The target is the TRAP-T-associated universal stress protein TeaD from Thermaceae.

Target sequence: MFKRILIPTDGTEFGRNALEQGLEVARLMGSEVTILYALENPYELLPAYSAEPPEQIEQALEQYRRESEKTLAQIKEIATAQGVRARAVLVEDSPVPAILEAAKEHDLVVMATHGRKGIERVLMGSVTDKVLHNCSTPVLVLRGSSV

Starting nanobody, numbered sequentially along the chain: QVQLVESGGGLVQAGDSLRLSCAASGRTNSIYYMAWFRQAPGKEREFVAAIRVEYGIEYYADSVRGRFTISKDNAKNTVNLRMNSLKSEDTAIYYCAAGSKKKRLGLLKAGNYDYWGQGTQVTVSS

Here is the predicted structure of the unmutated complex.
């Protein structure tokens, strides 16, 4: 029985319908939800030549974290409005590794059929595709919506 | 001034669970993050978990992710750490810490936290 549900989110409008559907599944089943946001650190992509990031880059990353926290807080409010007990976890990592690791502690992963670049509802998002191929936890794939 | 008081430490067996609590008092409206750090004998304090006080966003060290859960009770102004599946490697003095929003990025760095409790011992026997 699905008691602990993982819902990764990228914070986009394309993922909102999948999130709301996943929360409704959790509500009907009486499940707890973990909302996971993977915050990639773009500074890790820079050459190792520089030992520390410039101050302006550190300030931009700090603001990016704060904005991501606000986005997650709004998503928790959506879960509360649907009567679902939800936790929000932010992981500084790439989405696929973060999701696969978190999935080990959950009974179900709920994901959308497309990501932030796609508006086509039948297209499989690259993160969803990689999770499906590599995750041993059951995955429920929901149709993301557009307009 | 913010004062932090930990409770809940003790001796447990590997595989057991334990719950730590941290009560915050004083000028807590300036607190942006609350965190747990731990220090094993002969080692530096290391980050365990943090929570963004206003929104309840949770952060975890890789070594405890999935086993430990940080939470905040807004009504009681307390932060809790539920520790499941404890291992002997989790043996340490656990410290509650609080930081203001003026700190830069670096939740993992002890130096970014302004206030500290006195610590509570957790010992996990095999």
């Amino acid at each position: 029985m699905f008691k602990r549900i993982l819902i990764p989110t990228d914070g986009t409008e394309f993922g909102r319908n999948a999130l709301e559907q996943g929360l409704e599944v959790a509500r009907l089943m009486g499940s707890e939800v973990t909302i996971l946001y993977a915050l990639e650190n773009p500074y890790e992509l820079l050459p190792a030549y520089s030992a520390e990031p410039p101050e302006q880059i550190e300030q931009a990353l700090e603001q990016y974290r704060r904005e991501s926290e606000k986005t997650l807080a709004q998503i928790k409010e959506i879960a509360t409005a649907q009567g679902v007990r939800a936790r929000a976890v932010l992981v500084e990592d790439s989405p696929v590794p973060a999701i696969l690791e978190a999935a080990k502690e959950h009974d179900l992963v709920v994901m959308a059929t497309h990501g932030r670049k796609g508006i086509e509802r039948v297209l499989m998002g690259s993160v969803t595709d990689k999770v499906l191929h590599n995750c041993s936890t059951p995955v429920l794939v929901l149709r993301g919506s557009s307009v | 001034q913010v004062q932090l008081v930990e409770s809940g430490g003790g001796l447990v067996q590997a595989g057991d669970s334990l719950r730590l609590s941290c009560a915050a008092s004083g000028r807590t409206n300036s607190i942006y993050y609350m965190a747990w750090f731990r220090q094993a004998p002969g080692k530096e304090r290391e980050f365990v978990a943090a929570i963004r006080v206003e929104y309840g966003i949770e952060y975890y060290a890789d070594s405890v992710r999935g086993r430990f859960t940080i939470s905040k009770d807004n009504a009681k102004n307390t932060v809790n750490l539920r520790m499941n599946s404890l291992k002997s490697e989790d043996t340490a003095i656990y410290y509650c810490a609080a930081g203001s929003k003026k700190k830069r990025l670096g939740l993992l760095k002890a130096g970014n936290y302004d206030y500290w409790g006195q610590g509570t011992q957790v010992t996990v026997s095999s």

All structures and binding outcomes here come from computer predictions, not from experiments.

With the starting nanobody as the reference, what does I57->V + Y59->T do in CDR2? It ranks far worse, and no reliable complex is predicted. In the reference, I57 rests against the target's helical E69 and L72 and its strand residue L90, while Y59 lies against E69 and L90 and hydrogen-bonds to E69. The shorter side chains probably cannot span helix and strand.

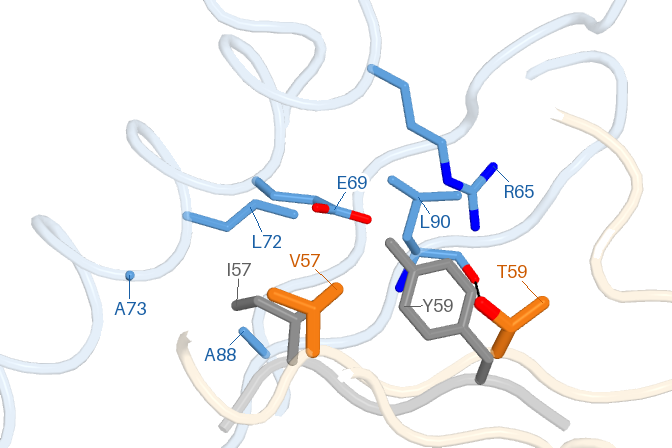
I57->V + Y59->T near target E69, L72 and L90, with old side chains gray, new ones orange and target residues blue. Only one of the repeated predictions is pictured each time, with dashes for its possible hydrogen bonds; the description keeps to bonds found in a majority of the models.

How does Y32->D + Y59->I fare? Predicted affinity falls sharply, and the binding position becomes uncertain. Y32, in CDR1, only grazes target R66 and E69, but aspartate could bring a repelling charge near E69. Isoleucine at 59 cannot supply tyrosine's hydrogen bond.

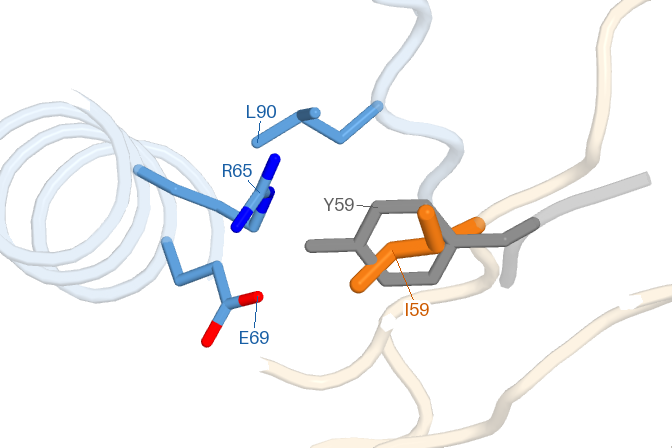
Y59->I with target R65, E69 and L90.

What about Y33->S + I57->L? This step ranks far worse, with no dependable binding mode. Y33, in CDR1, touches and hydrogen-bonds to target E69, which serine may be too short to reach. Leucine keeps I57's size but branches differently, so either substitution could be responsible.

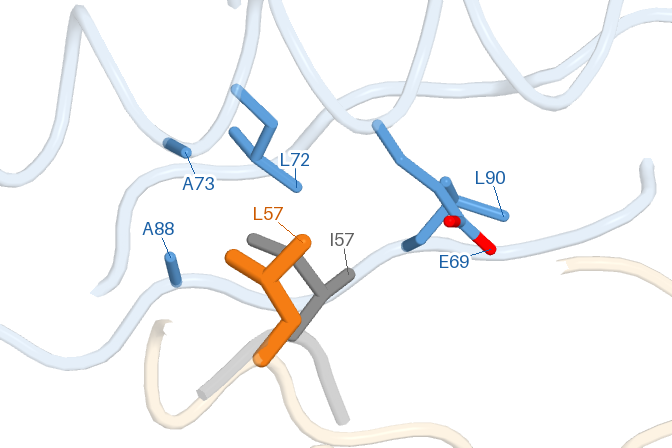
I57->L with target E69, L72 and L90.

What follows from Y55->L + Y59->L? Predicted affinity drops steeply, and the model cannot place the binder with confidence. Y55, in CDR2, covers E69, K70 and A73 on the target helix and has a backbone-mediated hydrogen bond to K76. Leucines remain hydrophobic but lack the flat rings and hydroxyls that may suit this partly charged surface.

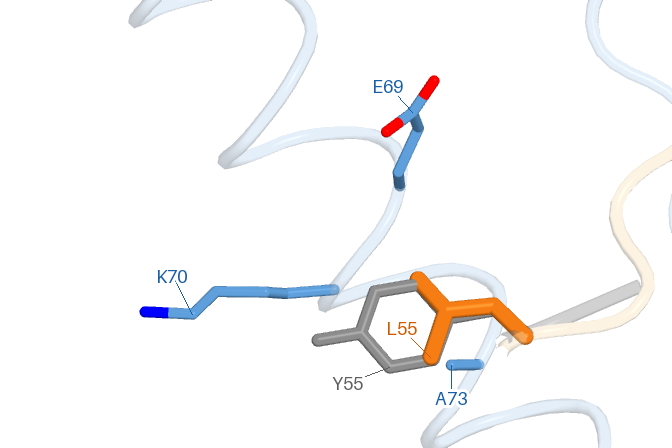
Y55->L with target E69, K70 and A73.

Where does I57->H + K103->E rank? It is far worse, and its docking is unresolved. K103, in CDR3, has no lasting target contact, so suspicion falls on the polar histidine beside target L72 and L90. An indirect effect of the charge reversal remains possible.

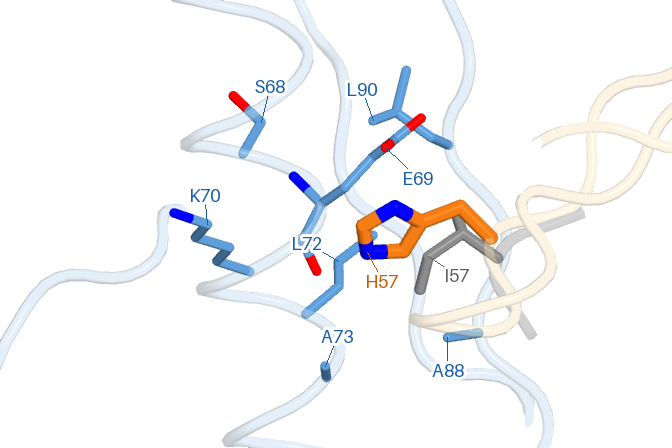
I57->H overlaid on the reference pose, near target E69, L72 and L90.

What happens with G56->V + E58->L in CDR2? The design ranks far worse and lacks a credible pose. Binder E58 pairs its backbone with target A88 and L90, contacts V89 and forms a salt bridge with R87, which leucine cannot do. G56 only brushes target K76 and A88, but valine may crowd or strain the loop.

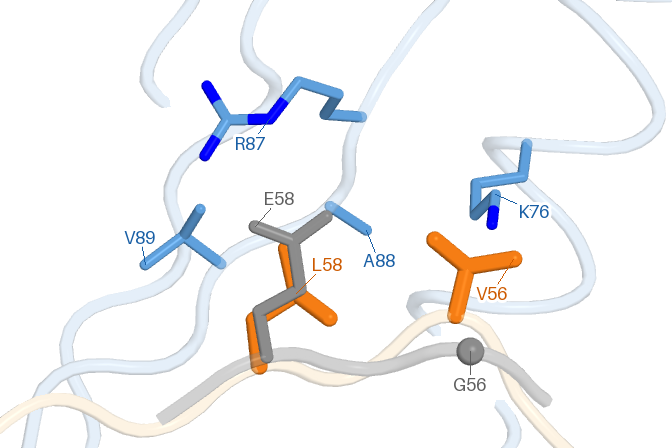
G56->V + E58->L overlaid on the reference pose, with target K76, R87, A88 and V89.

How does Y32->R + Y59->N compare? Predicted affinity falls a long way, leaving no trustworthy complex. Asparagine can hydrogen-bond but probably cannot reach both target E69 and L90 as Y59 does. Arginine at 32 could attract E69 yet repel target R66.

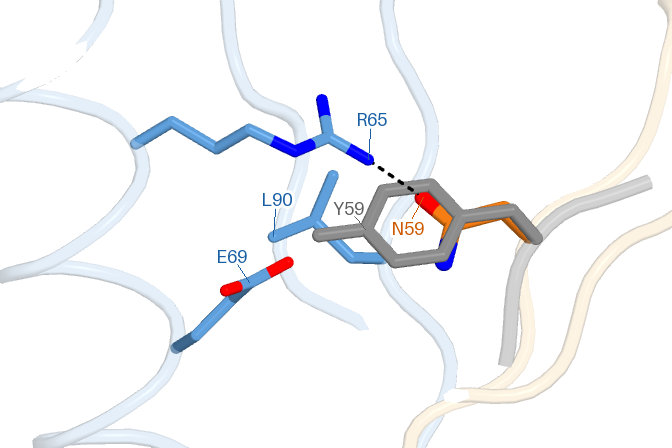
Y59->N with target R65, E69 and L90.

What is the effect of Y32->E + Y33->F? The ranking is essentially unchanged, and the reference stays. E32 has no persistent target contact, while F33 loses tyrosine's hydrogen bond to target E69 and only skims it. That bond appears dispensable here, at least with a ring still in place.

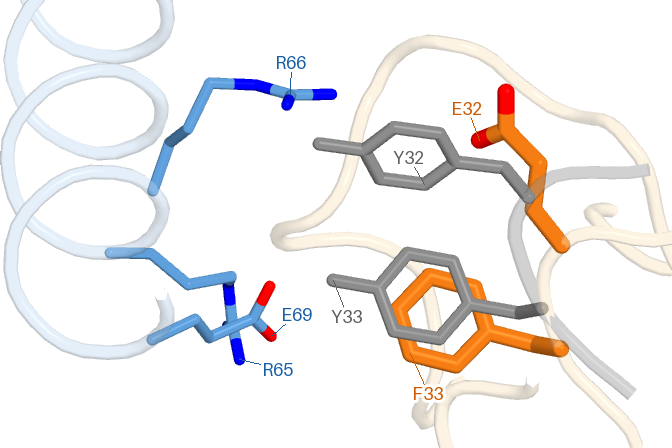
Y32->E + Y33->F with target R65, R66 and E69.

And G56->Y + Y59->Q? This ranks worse, with an uncertain pose. A bulky ring replaces the glycine near target K76, while glutamine gives up Y59's broad surface against target L90. The contacts do not explain why the drop is milder than for other pairs involving Y59.

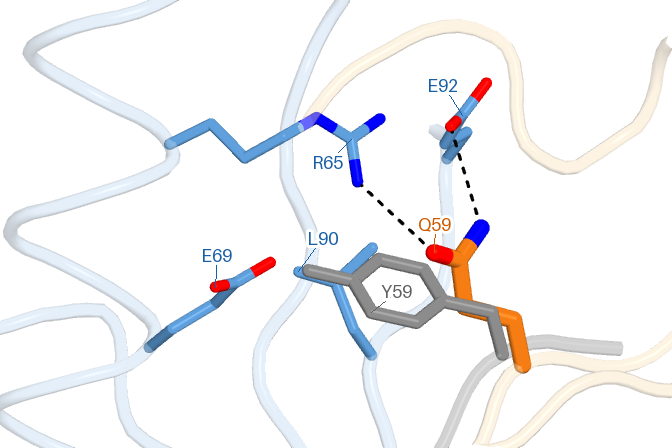
Y59->Q with target R65, E69, L90 and E92.

What does Y59->I + L107->I give? Predicted affinity is much lower, and no convincing complex emerges. L107, in CDR3, makes only glancing contact with target R65, and its replacement is conservative. Losing Y59's ring and its hydrogen bond to target E69 is the likelier cause.

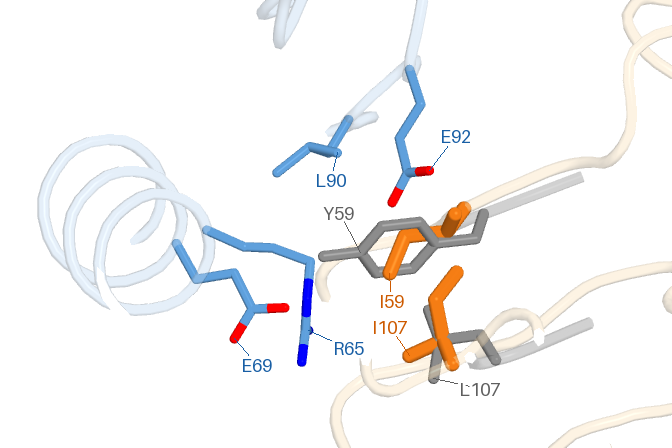
Y59->I + L107->I with target R65, E69, L90 and E92.

How does L105->G + G106->S fare in CDR3? It ranks far better and becomes the reference. L105 lay against target E62, whereas G105 makes a backbone hydrogen bond to target R65, which S106 also lightly touches. Removing a greasy side chain from this charged helix may let the backbone approach, though the two substitutions share the credit.

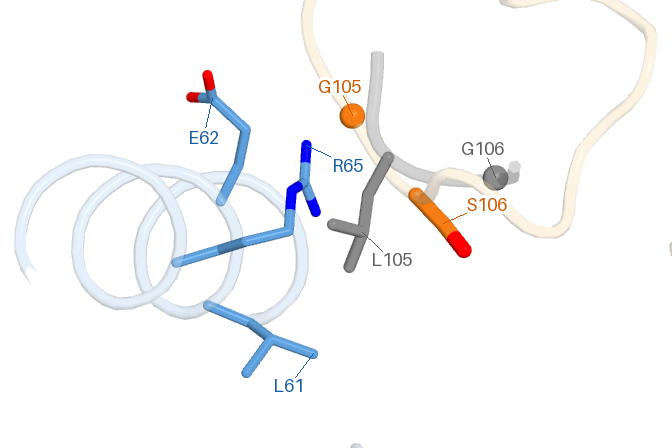
L105->G + G106->S with target L61, E62 and R65.

What does Y55->V + E58->Q do to this reference? Predicted affinity falls heavily, and the binder has no settled position. Valine offers less cover for target E69, K70 and A73 than Y55. Glutamine resembles binder E58 in shape but lacks the charge for a salt bridge with target R87.

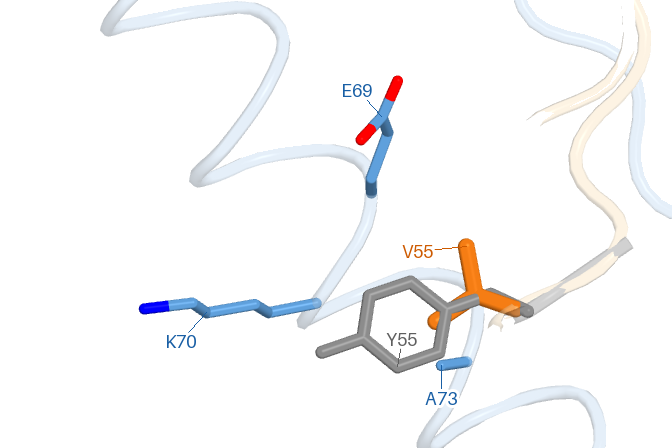
Y55->V overlaid on the reference pose, with target E69, K70 and A73.

What about R52->L + E58->H? The pair ranks far worse, without a reliable pose. R52, in CDR2, lies against target E69 and forms a salt bridge with it. This step removes both that charge pairing and binder E58's with target R87, so their separate costs are unknown.

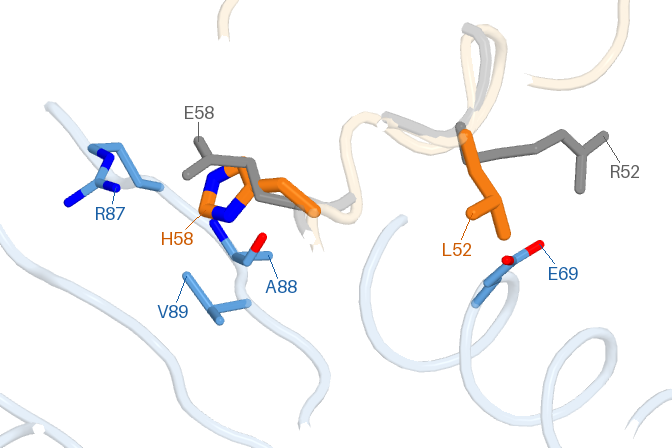
R52->L + E58->H overlaid on the reference pose, with target E69, R87, A88 and V89.

Where does R52->K + G105->H land? It ranks far worse, and its placement is doubtful. Lysine preserves the positive charge near target E69, with different geometry. Histidine restores bulk at 105 and may obstruct the backbone hydrogen bond to target R65.

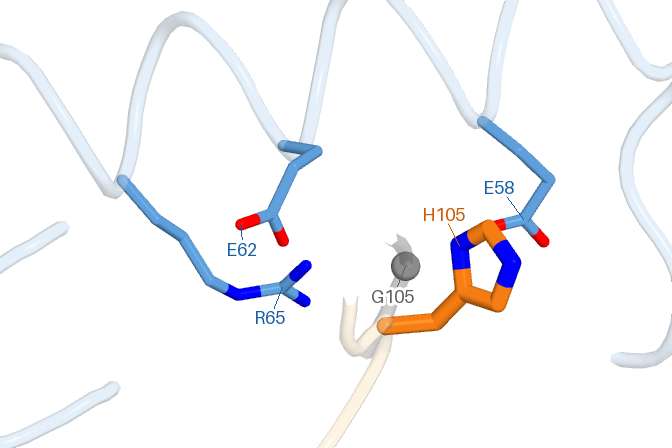
G105->H with target E58, E62 and R65.

What comes of G56->I + Y59->R? Predicted affinity plunges, with no well-defined complex. Y59 now touches target R65 as well as E69 and L90, so arginine there could meet a like charge. Isoleucine may also be too bulky for G56's place near target K76.

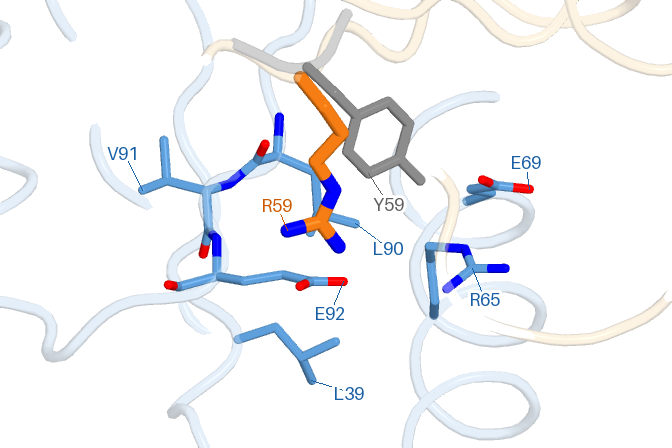
Y59->R overlaid on the reference pose, near target R65, E69, L90 and E92.

How does R104->S + L108->K compare in CDR3? It ranks better and is carried forward as the reference. R104, which formed a salt bridge with target E55 at the start, has since come close to target R66, a like charge. S104 instead grazes target E58 and E62, and K108 brushes target E92 where leucine had no stable contact. Binder D62 also loses its close approach to target D93, so reduced repulsion plausibly contributes.

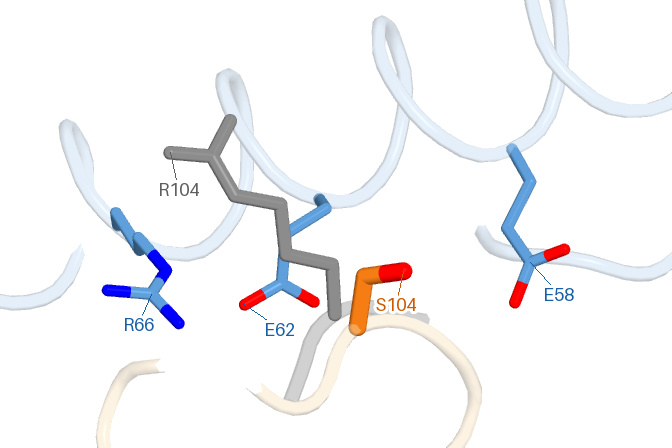
R104->S with target E58, E62 and R66.

What results from R52->T + L107->P? Predicted affinity rises, and both substitutions are kept. T52 still lies against target E69 without the salt bridge, and P107 retains leucine's contact with target R65. Binder Y32 now packs against and hydrogen-bonds to E69, while Y59 gains contact with target E92. Threonine may make room for Y32 and proline may stiffen CDR3, but neither is tested alone.

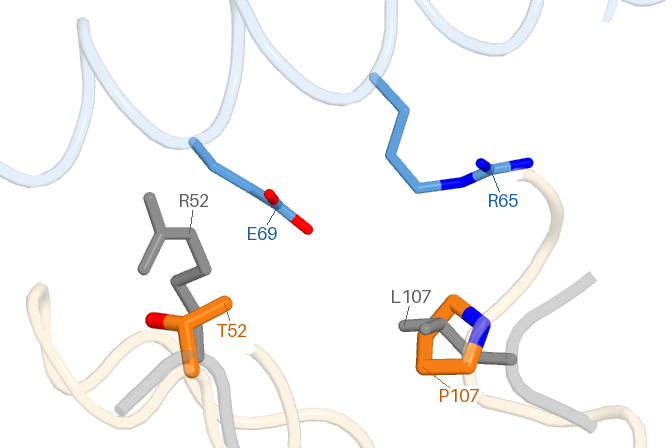
R52->T + L107->P with target R65 and E69.

The best design overall combines R52->T + R104->S + L105->G + G106->S + L107->P + L108->K. It ranks far better than the start and has a confidently predicted interface.

Final sequence: QVQLVESGGGLVQAGDSLRLSCAASGRTNSIYYMAWFRQAPGKEREFVAAITVEYGIEYYADSVRGRFTISKDNAKNTVNLRMNSLKSEDTAIYYCAAGSKKKSGSPKKAGNYDYWGQGTQVTVSS

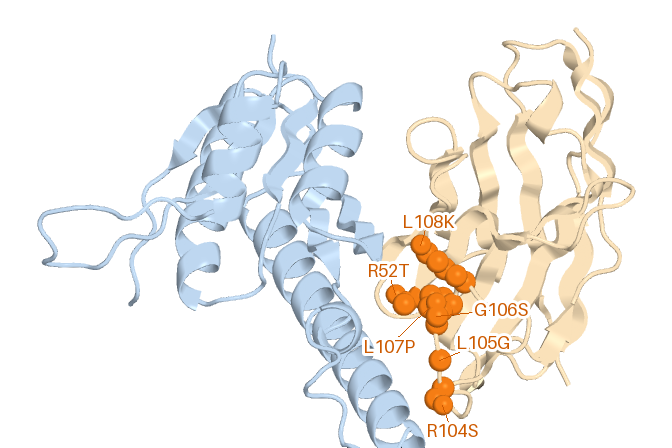
The whole final complex, with the target pale blue, the binder pale orange and side chains that differ from the start as orange spheres.

The predictions favor a binder whose CDR2 bridges the target's helix and neighboring strand. On the helix, they favor tyrosine at binder position 55, a tiny glycine at 56 and hydrophobic isoleucine at 57. On the strand, they favor glutamate at 58 to pair with target R87, supported by framework Y60 and binder R65 against target V89 and V91. Tyrosine at 59 links target E69 to L90. Every step replacing a residue from 55 to 59 ranks lower, so such changes look best avoided, although each comes with a second substitution.

Around target E69, the final model has hydrogen bonds from binder Y32, Y33 and Y59, and the salt bridge from position 52 is not required. In CDR3, the predictions favor small residues at 104 to 106, with G105's backbone bonding to target E62 and R65 and S106 bonding to target E92, followed by P107 against target R65. They suggest avoiding bulk at 105 and positive charge close to target R66.